# Mutating a minibinder against an Archaeoglobi SCP2 domain-containing protein

Target sequence: MVEVIYPKEGLANLLGNLIMQNTRRDIKKAEIARKTRGTVVIEIRDLGFTATVELKGDRIEVRNGKPEELSDCALISANFGVISYLLGNNSTIKSLKFMLSGKLKIKKMLLAKKLSTIMSTR

Starting binder: MSNAEIIIKMFKALKDSVKEFAKEGKEANGDDKKEFKESYGFLIAIFSSVVESADEEEKKKILEKAEKIKKELEELLE

Folding the sequences together gives this model.
Amino acid sequence: MVEVIYPKEGLANLLGNLIMQNTRRDIKKAEIARKTRGTVVIEIRDLGFTATVELKGDRIEVRNGKPEELSDCALISANFGVISYLLGNNSTIKSLKFMLSGKLKIKKMLLAKKLSTIMSTR
Amino acid sequence: MSNAEIIIKMFKALKDSVKEFAKEGKEANGDDKKEFKESYGFLIAIFSSVVESADEEEKKKILEKAEKIKKELEELLE
Repeated sequence: MVEVIYPKEGLANLLGNLIMQNTRRDIKKAEIARKTRGTVVIEIRDLGFTATVELKGDRIEVRNGKPEELSDCALISANFGVISYLLGNNSTIKSLKFMLSGKLKIKKMLLAKKLSTIMSTR
Repeated sequence: MSNAEIIIKMFKALKDSVKEFAKEGKEANGDDKKEFKESYGFLIAIFSSVVESADEEEKKKILEKAEKIKKELEELLE
């Protein structure tokens, strides 16, 4: 079981609830989460929302905002339409298309992809 | 900002994106419509999870404000 900790407000509450439900309902996503360590910043540019997801294996911590130091963090940054599509579809090919057109910025692709899989509706 | 306000902003952002697609729709391909439907599915998942965790007062606020925009989105995607 993966423990998911998140605040009661903000983007972090929404994402935390989603992650908790996905890891409770889908053992494959829980297993990916348990095997994953790292920090991912999610930035929804057009809405001005930012959240940070810390993956610690058996524990996931979600917070509003971004850390002071971003150099060790993965990043997923786009407008909401792109973010929601990628999390709904989880398509590698479409991610590359968005990156080439400048609509999506990703740092540390492998970690970002693991979080995207955990959060995906599929 | 409350969860209800965040959800409403997300619905509105998706609605605006669909309107831009419809405005340019003679040149658009089927991939764009699929993207909006997938985006709507994700937003519904977030909305549902927030409603499940909300108390009854917050649930009323969310449902009242979100359902109108949700209906408008469904009409735009149909």

All structures and binding outcomes here were computed, and none was measured.

## Phe42→Tyr, Val50→Ile

In binder helix 2, Phe42 lay against target Leu18, Ser84 and Leu87, and Val50 against target Leu14. With tyrosine and isoleucine substituted, the binder was predicted to bind about as strongly, so the start remained the working design.

Tyr42 kept target Leu18 but traded Ser84 and Leu87 for Thr121 and a hydrogen bond to the Met119 backbone. Ile50 still met target Leu14. Gains and losses probably balanced.

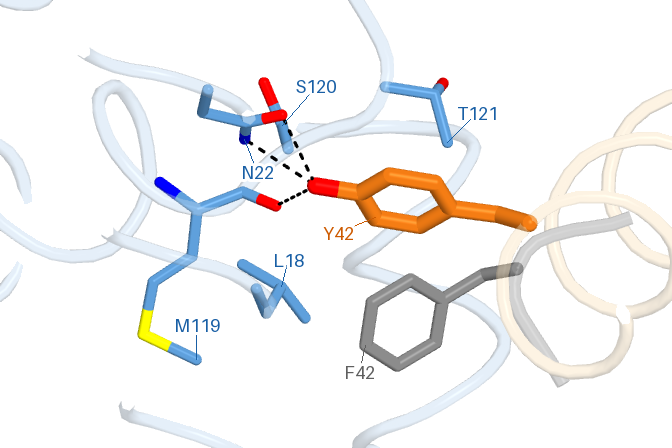
Phe42→Tyr near target Leu18, Met119 and Thr121, with the old binder overlaid on the new pose (old side chain gray, new orange, target residues blue). Each close-up shows one of several predicted models, with close polar atoms joined by dashes; the description keeps to bonds found in a majority of the models.

## Met10→Gln, Phe42→Leu, Ile46→Val

Binder Met10, in helix 1, touched target Leu14 and Phe80; Ile46, a turn beyond Phe42, shared Leu14. With these mutations, the modelled binder appeared to bind far less tightly. No reliable pose emerged, though a polar amide and smaller side chains may have covered these hydrophobic residues poorly.

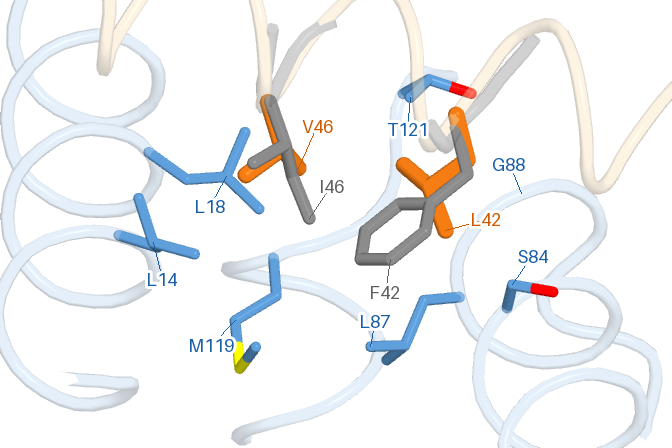
Phe42→Leu and Ile46→Val overlaid on the earlier pose, near target Leu14, Leu18 and Leu87.

## Ile6→Glu, Phe42→Tyr, Ser49→Thr

Binder Ile6 rested on target Gly10, Leu14 and Phe49, while Ser49 grazed the target around Asn17. Mutating both alongside Phe42 was a large predicted loss for binding. The pose was uncertain, but since Tyr42 had been tolerated, burying a charge at position 6 was a plausible cause.

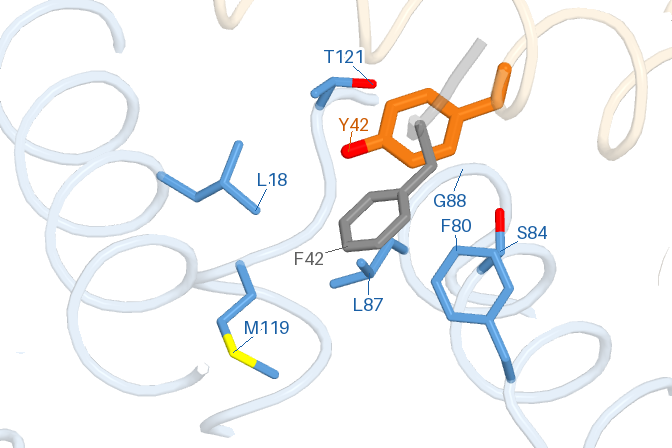
Phe42→Tyr among target Leu18, Phe80, Ser84 and Leu87.

## Asn3→Thr, Met10→Glu, Lys34→Arg

Binder Asn3 hydrogen-bonded to target Asn13 and, like Met10, touched target Leu14. Lys34 only brushed target Tyr85 and Asn89. So mutated, the binder was expected to bind much less strongly. It could not be placed confidently; glutamate probably suited Met10's nonpolar surroundings badly.

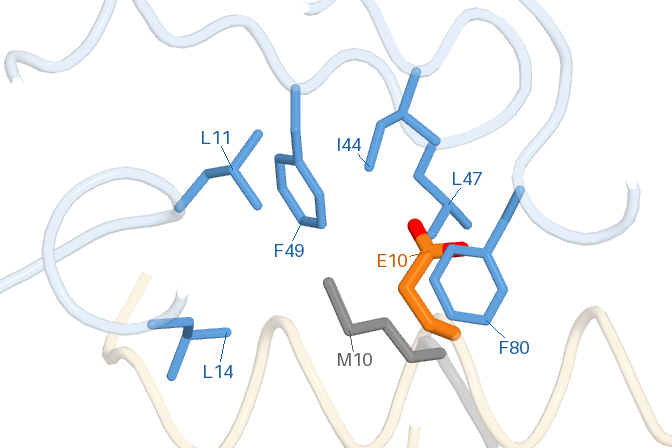
Met10→Glu overlaid on the earlier pose, near target Leu14, Phe49 and Phe80.

## Glu38→Arg, Phe42→Leu, Ala45→Leu

Flanking binder Phe42, Glu38 touched target Tyr85 and formed a salt bridge with Arg122, while Ala45 skimmed target Thr121. The mutations were roughly binding-neutral in the prediction and were not kept.

Arg38 met target Gly88 but sat near the like-charged Arg122. Leu42 contacted target Leu18, Leu87 and Thr121, and Leu45 hardly engaged. New hydrogen bonds from binder Asn3 and Ser39 to the target backbone may have offset the lost bridge.

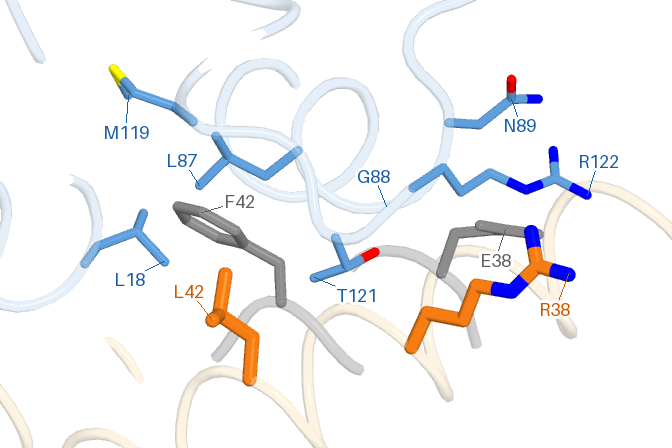
Phe42→Leu and Glu38→Arg near target Leu18, Leu87, Gly88 and Arg122.

## Asn3→Gln, Ala13→Ile

In binder helix 1, Asn3 bonded to target Asn13, and Ala13 sat against target Leu47 and Phe80. With both enlarged, the binder appeared to bind less tightly in the model. Without a dependable pose, the contacts offered no explanation.

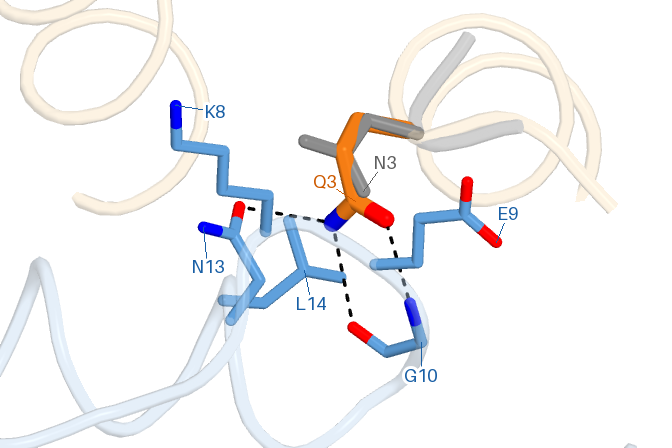
Asn3→Gln near target Lys8, Gly10, Asn13 and Leu14.

## Glu35→Leu, Phe42→Leu, Ser49→Asp

Binder Glu35 leaned on target Tyr85 and formed a salt bridge with Lys94; Phe42 and Ser49 lay by target Leu18. Mutated at all three, the binder was predicted to bind less strongly. Its placement was unresolved. Leu42 had been tolerated, so suspicion fell on lost polarity at 35 or added charge at 49.

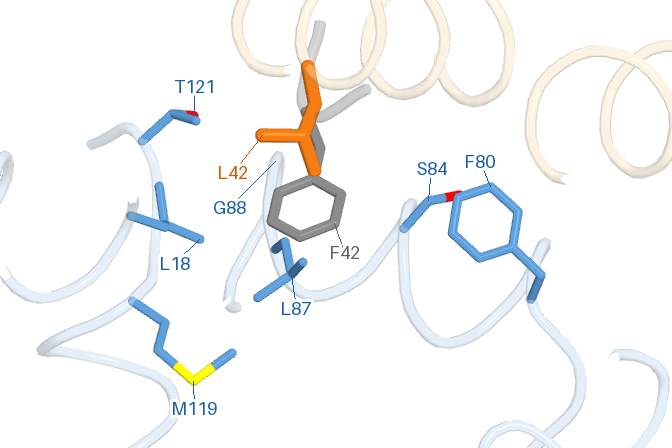
Phe42→Leu among target Leu18, Ser84 and Leu87.

## Glu35→Gln, Ala45→Lys, Ser53→Asn

Along binder helix 2, Glu35 paired with target Lys94, while Ala45 and Ser53 scarcely reached target Thr121 and Asn17, respectively. With these mutations, the modelled binder appeared to bind far more tightly, and it became the working design.

Gln35 kept target Tyr85 and hydrogen-bonded to Lys94. Lys45 stretched across target Leu18 and Thr121, bonding to Asn22 and the Ser120 backbone despite nearby Lys29. Asn53 hydrogen-bonded to target Asn17. Longer side chains probably turned marginal positions into useful ones, although no mutation was tested alone.

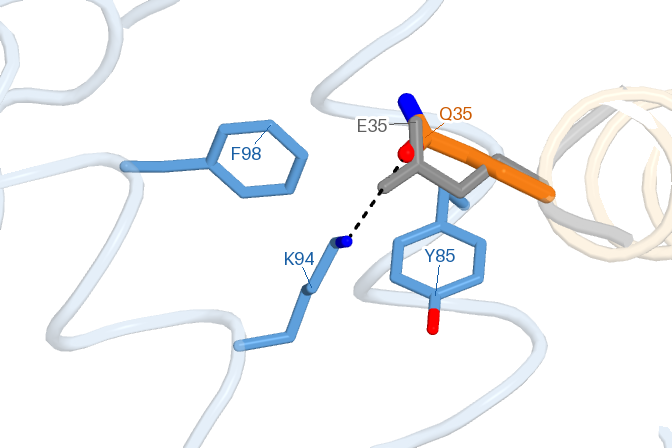
Glu35→Gln beside target Tyr85, Lys94 and Phe98.

## Met10→His, Ser39→Thr, Val50→Lys

Binder Met10 and Val50 both covered target Leu14. Ser39 hydrogen-bonded to target Ser84 and the backbones of Gly81 and Tyr85. Replacing them was a large computed loss for binding. No trustworthy pose resulted; polar groups around target Leu14, or crowding by threonine's methyl, could have been responsible.

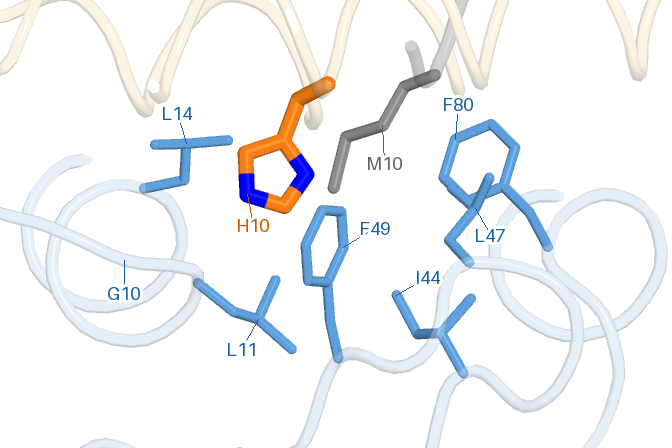
Met10→His overlaid on the earlier pose, near target Leu14, Leu47 and Phe80.

## Ile6→Phe, Gln35→Ser, Glu52→Val

Binder Ile6 nestled against target Gly10, Leu14 and Phe49, Gln35 bonded to target Lys94, and Glu52 formed a salt bridge with target Arg25. The mutant was expected to bind much less strongly. Its contacts were uncertain, but valine could not keep the bridge, and phenylalanine may have been too bulky.

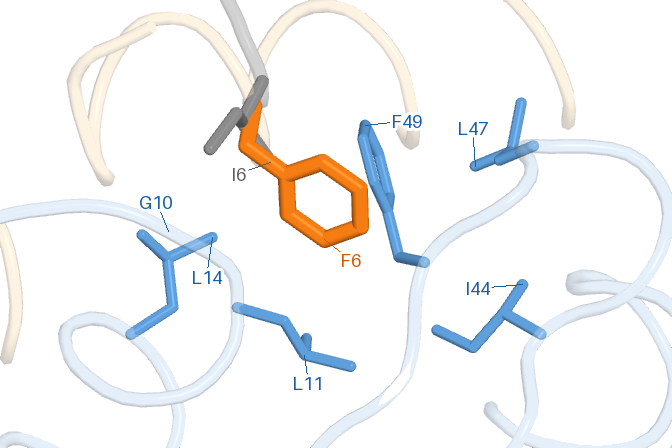
Ile6→Phe overlaid on the earlier pose, near target Gly10, Leu14 and Phe49.

## Ile7→Leu, Phe42→Trp, Ser49→Ala

Binder Ile7 touched target Leu14, Ser49 met target Asn17, and Phe42 sat among target Leu18, Ser84, Leu87, Gly88 and Thr121. With these mutations, the binder appeared to bind more tightly in the prediction, and all three were carried forward.

Trp42 gave up target Thr121, reached Leu15, Phe80 and Ser120, and hydrogen-bonded to the Met119 backbone. Leu7 retained target Leu14, and Ala49 touched target Asn17 and Gln21. The indole, with its broad surface and NH donor, plausibly filled the pocket better, though its share was not isolated.

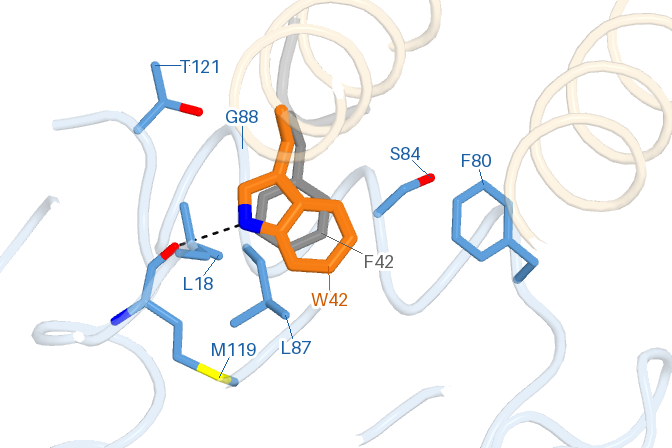
Phe42→Trp among target Leu18, Phe80, Leu87 and Met119.

## Ser39→His, Leu43→Asn, Lys45→Thr

Binder Ser39 bonded to target Ser84 and Tyr85, Leu43 covered target Phe80, and Lys45 engaged target Leu18, Asn22 and Thr121. The mutations were a large predicted loss for binding.

His39 preserved serine's hydrogen bonds. Asn43 abandoned target Phe80 for a bond to Ser84, and Thr45 merely touched target Thr121. Lost hydrophobic cover and lysine's missing bonds seemed the likeliest causes.

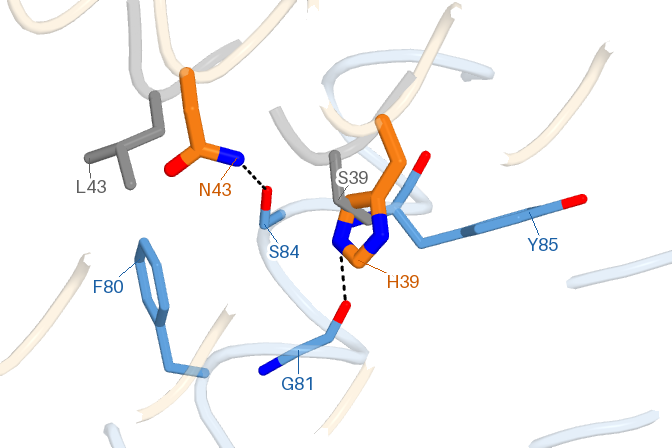
Ser39→His and Leu43→Asn near target Phe80, Ser84 and Tyr85.

## Ser39→Thr, Trp42→His, Val50→Ser

Binder Ser39 and Trp42 shared target Ser84, while Val50 touched target Leu14 and Asn17. Once these were mutated, the binder was predicted to bind far less strongly.

The pose moved. Thr39 lost the bond to target Tyr85, His42 contacted only target Thr121, and Ser50 made little contact. Binder Lys45 also released target Leu18 and Asn22. Smaller, more polar residues at 42 and 50 probably anchored helix 2 poorly.

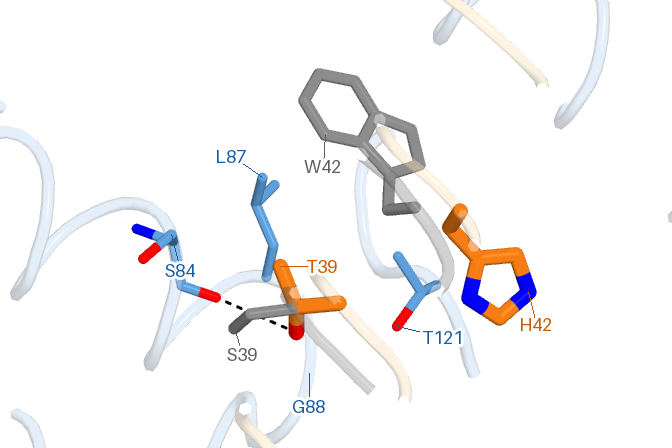
Trp42→His and Ser39→Thr near target Ser84, Leu87 and Thr121, with the old binder overlaid on the new pose.

## Asn3→Asp, Lys9→Val, Val50→Arg

Binder Asn3 hydrogen-bonded to target Asn13 and the Lys8 and Gly10 backbones. Lys9 grazed target Leu47 and Phe49, and Val50 lay on target Leu14 and Asn17. With these mutations, the modelled binder appeared to bind much less tightly.

Asp3 lost those bonds, perhaps for want of an amide donor. Val9 gained target Leu47, while Arg50 exchanged valine's packing for a bond to target Asn13. These gains apparently could not compensate.

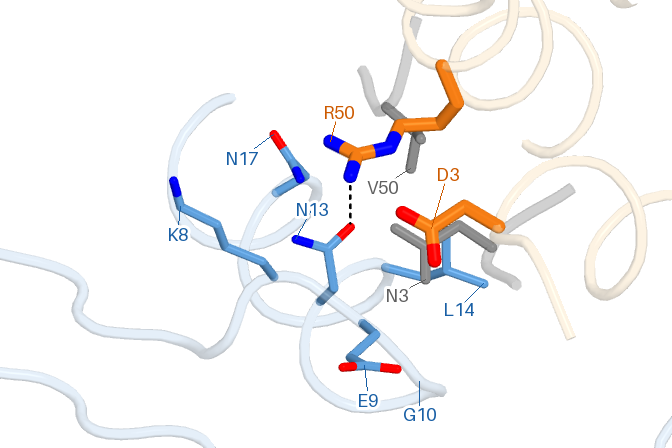
Asn3→Asp and Val50→Arg near target Lys8, Asn13, Leu14 and Asn17.

## Ala13→Lys, Ser48→Asp

Binder Ala13 touched target Leu47 and Phe80; Ser48, in helix 2, had no consistent partner. The pair of mutations was a predicted gain for binding and entered the working design.

Lys13 kept alanine's contacts and added a salt bridge to target Asp46, while Asp48 remained unengaged. Lysine's nonpolar stem and charged tip probably suited this edge of the hydrophobic patch, though an indirect effect of Asp48 was not excluded.

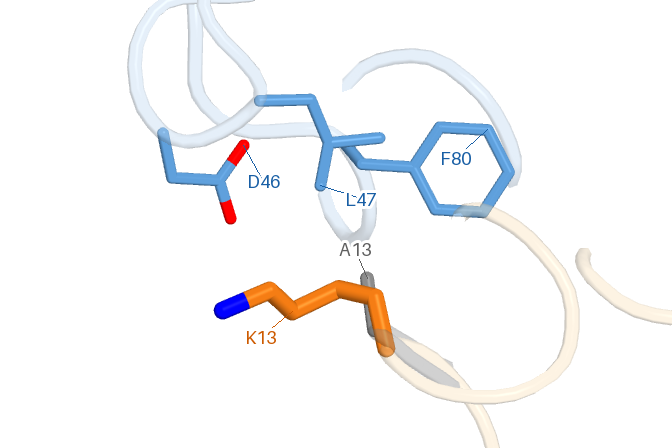
Ala13→Lys beside target Asp46, Leu47 and Phe80.

## Gly25→His, Glu38→Asp

Binder Gly25, in a loop, made no lasting contact. Glu38 touched target Tyr85, Gly88 and Asn89 and paired with Arg122. The mutant was expected to bind about as strongly and was set aside. His25 stayed unengaged, and Asp38 lost target Asn89 but kept the salt bridge, which may explain the similarity.

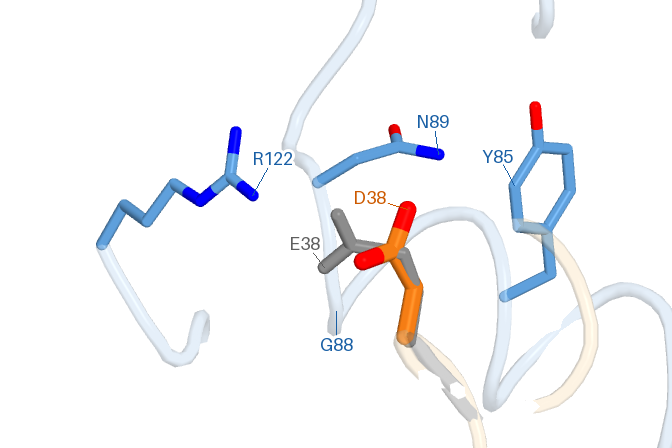
Glu38→Asp near target Tyr85, Gly88, Asn89 and Arg122.

## Met10→Leu, Ser39→Gly, Ala49→Gly

Binder Met10 spanned target Leu14 and Phe80, Ser39 bonded to target Ser84 and Tyr85, and Ala49 met target Asn17 and Gln21. With these mutations, the binder appeared to bind far less tightly in the model.

Leu10 swapped target Leu14 for Phe49, both glycines nearly lost contact, and binder Lys13 lost its salt bridge. Besides removing interactions, the flexible glycines may have destabilized helix 2.

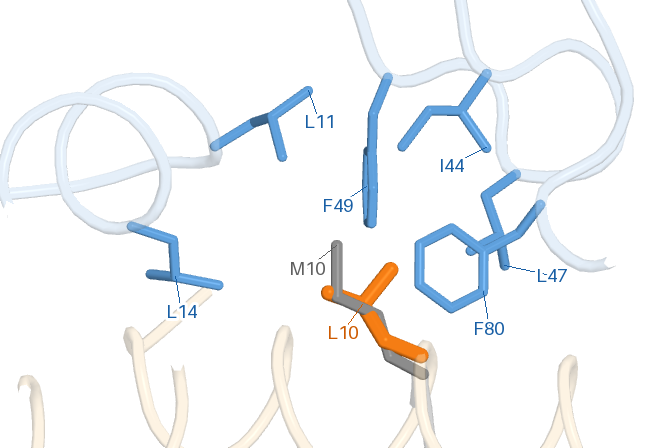
Met10→Leu among target Leu14, Phe49 and Phe80.

## The final design and what the target wants

The best design carried Ile7→Leu, Ala13→Lys, Glu35→Gln, Phe42→Trp, Ala45→Lys, Ser48→Asp, Ser49→Ala and Ser53→Asn. It was predicted to bind far more strongly than the start, with a confidently modelled interface.

Final binder: MSNAEILIKMFKKLKDSVKEFAKEGKEANGDDKKQFKESYGWLIKIFDAVVENADEEEKKKILEKAEKIKKELEELLE

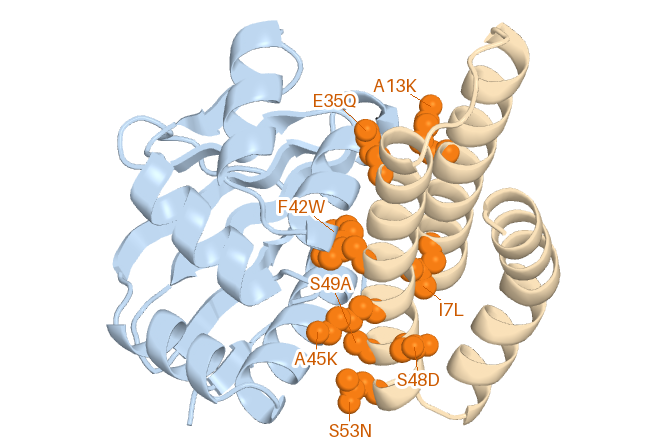
The final complex, with the target pale blue, the binder pale orange and side chains differing from the start as orange spheres.

The predictions favored a hydrophobic center, with binder Ile6, Leu7, Met10, Leu43, Ile46 and Val50 covering target Leu14, Leu18, Phe49 and Phe80. Binder position 42 tolerated leucine or tyrosine, but the best designs had tryptophan, which combined broad packing with a bond to the target Met119 backbone.

Around that center, they favored polar side chains able to reach a partner. Binder Asn3, Ser39, Lys45 and Asn53 hydrogen-bonded to target Asn13, Ser84, Asn22 and Asn17, respectively. Binder Lys13, Asp31, Glu38 and Glu52 likewise formed salt bridges with target Asp46, Lys94, Arg122 and Arg25.

They disfavored mutants with polar or charged residues at binder positions 6, 10 or 50, replacements of Asn3 or Ser39, histidine at 42, or new glycines in helix 2. Because mutations always came in groups, each single-position preference remained an inference.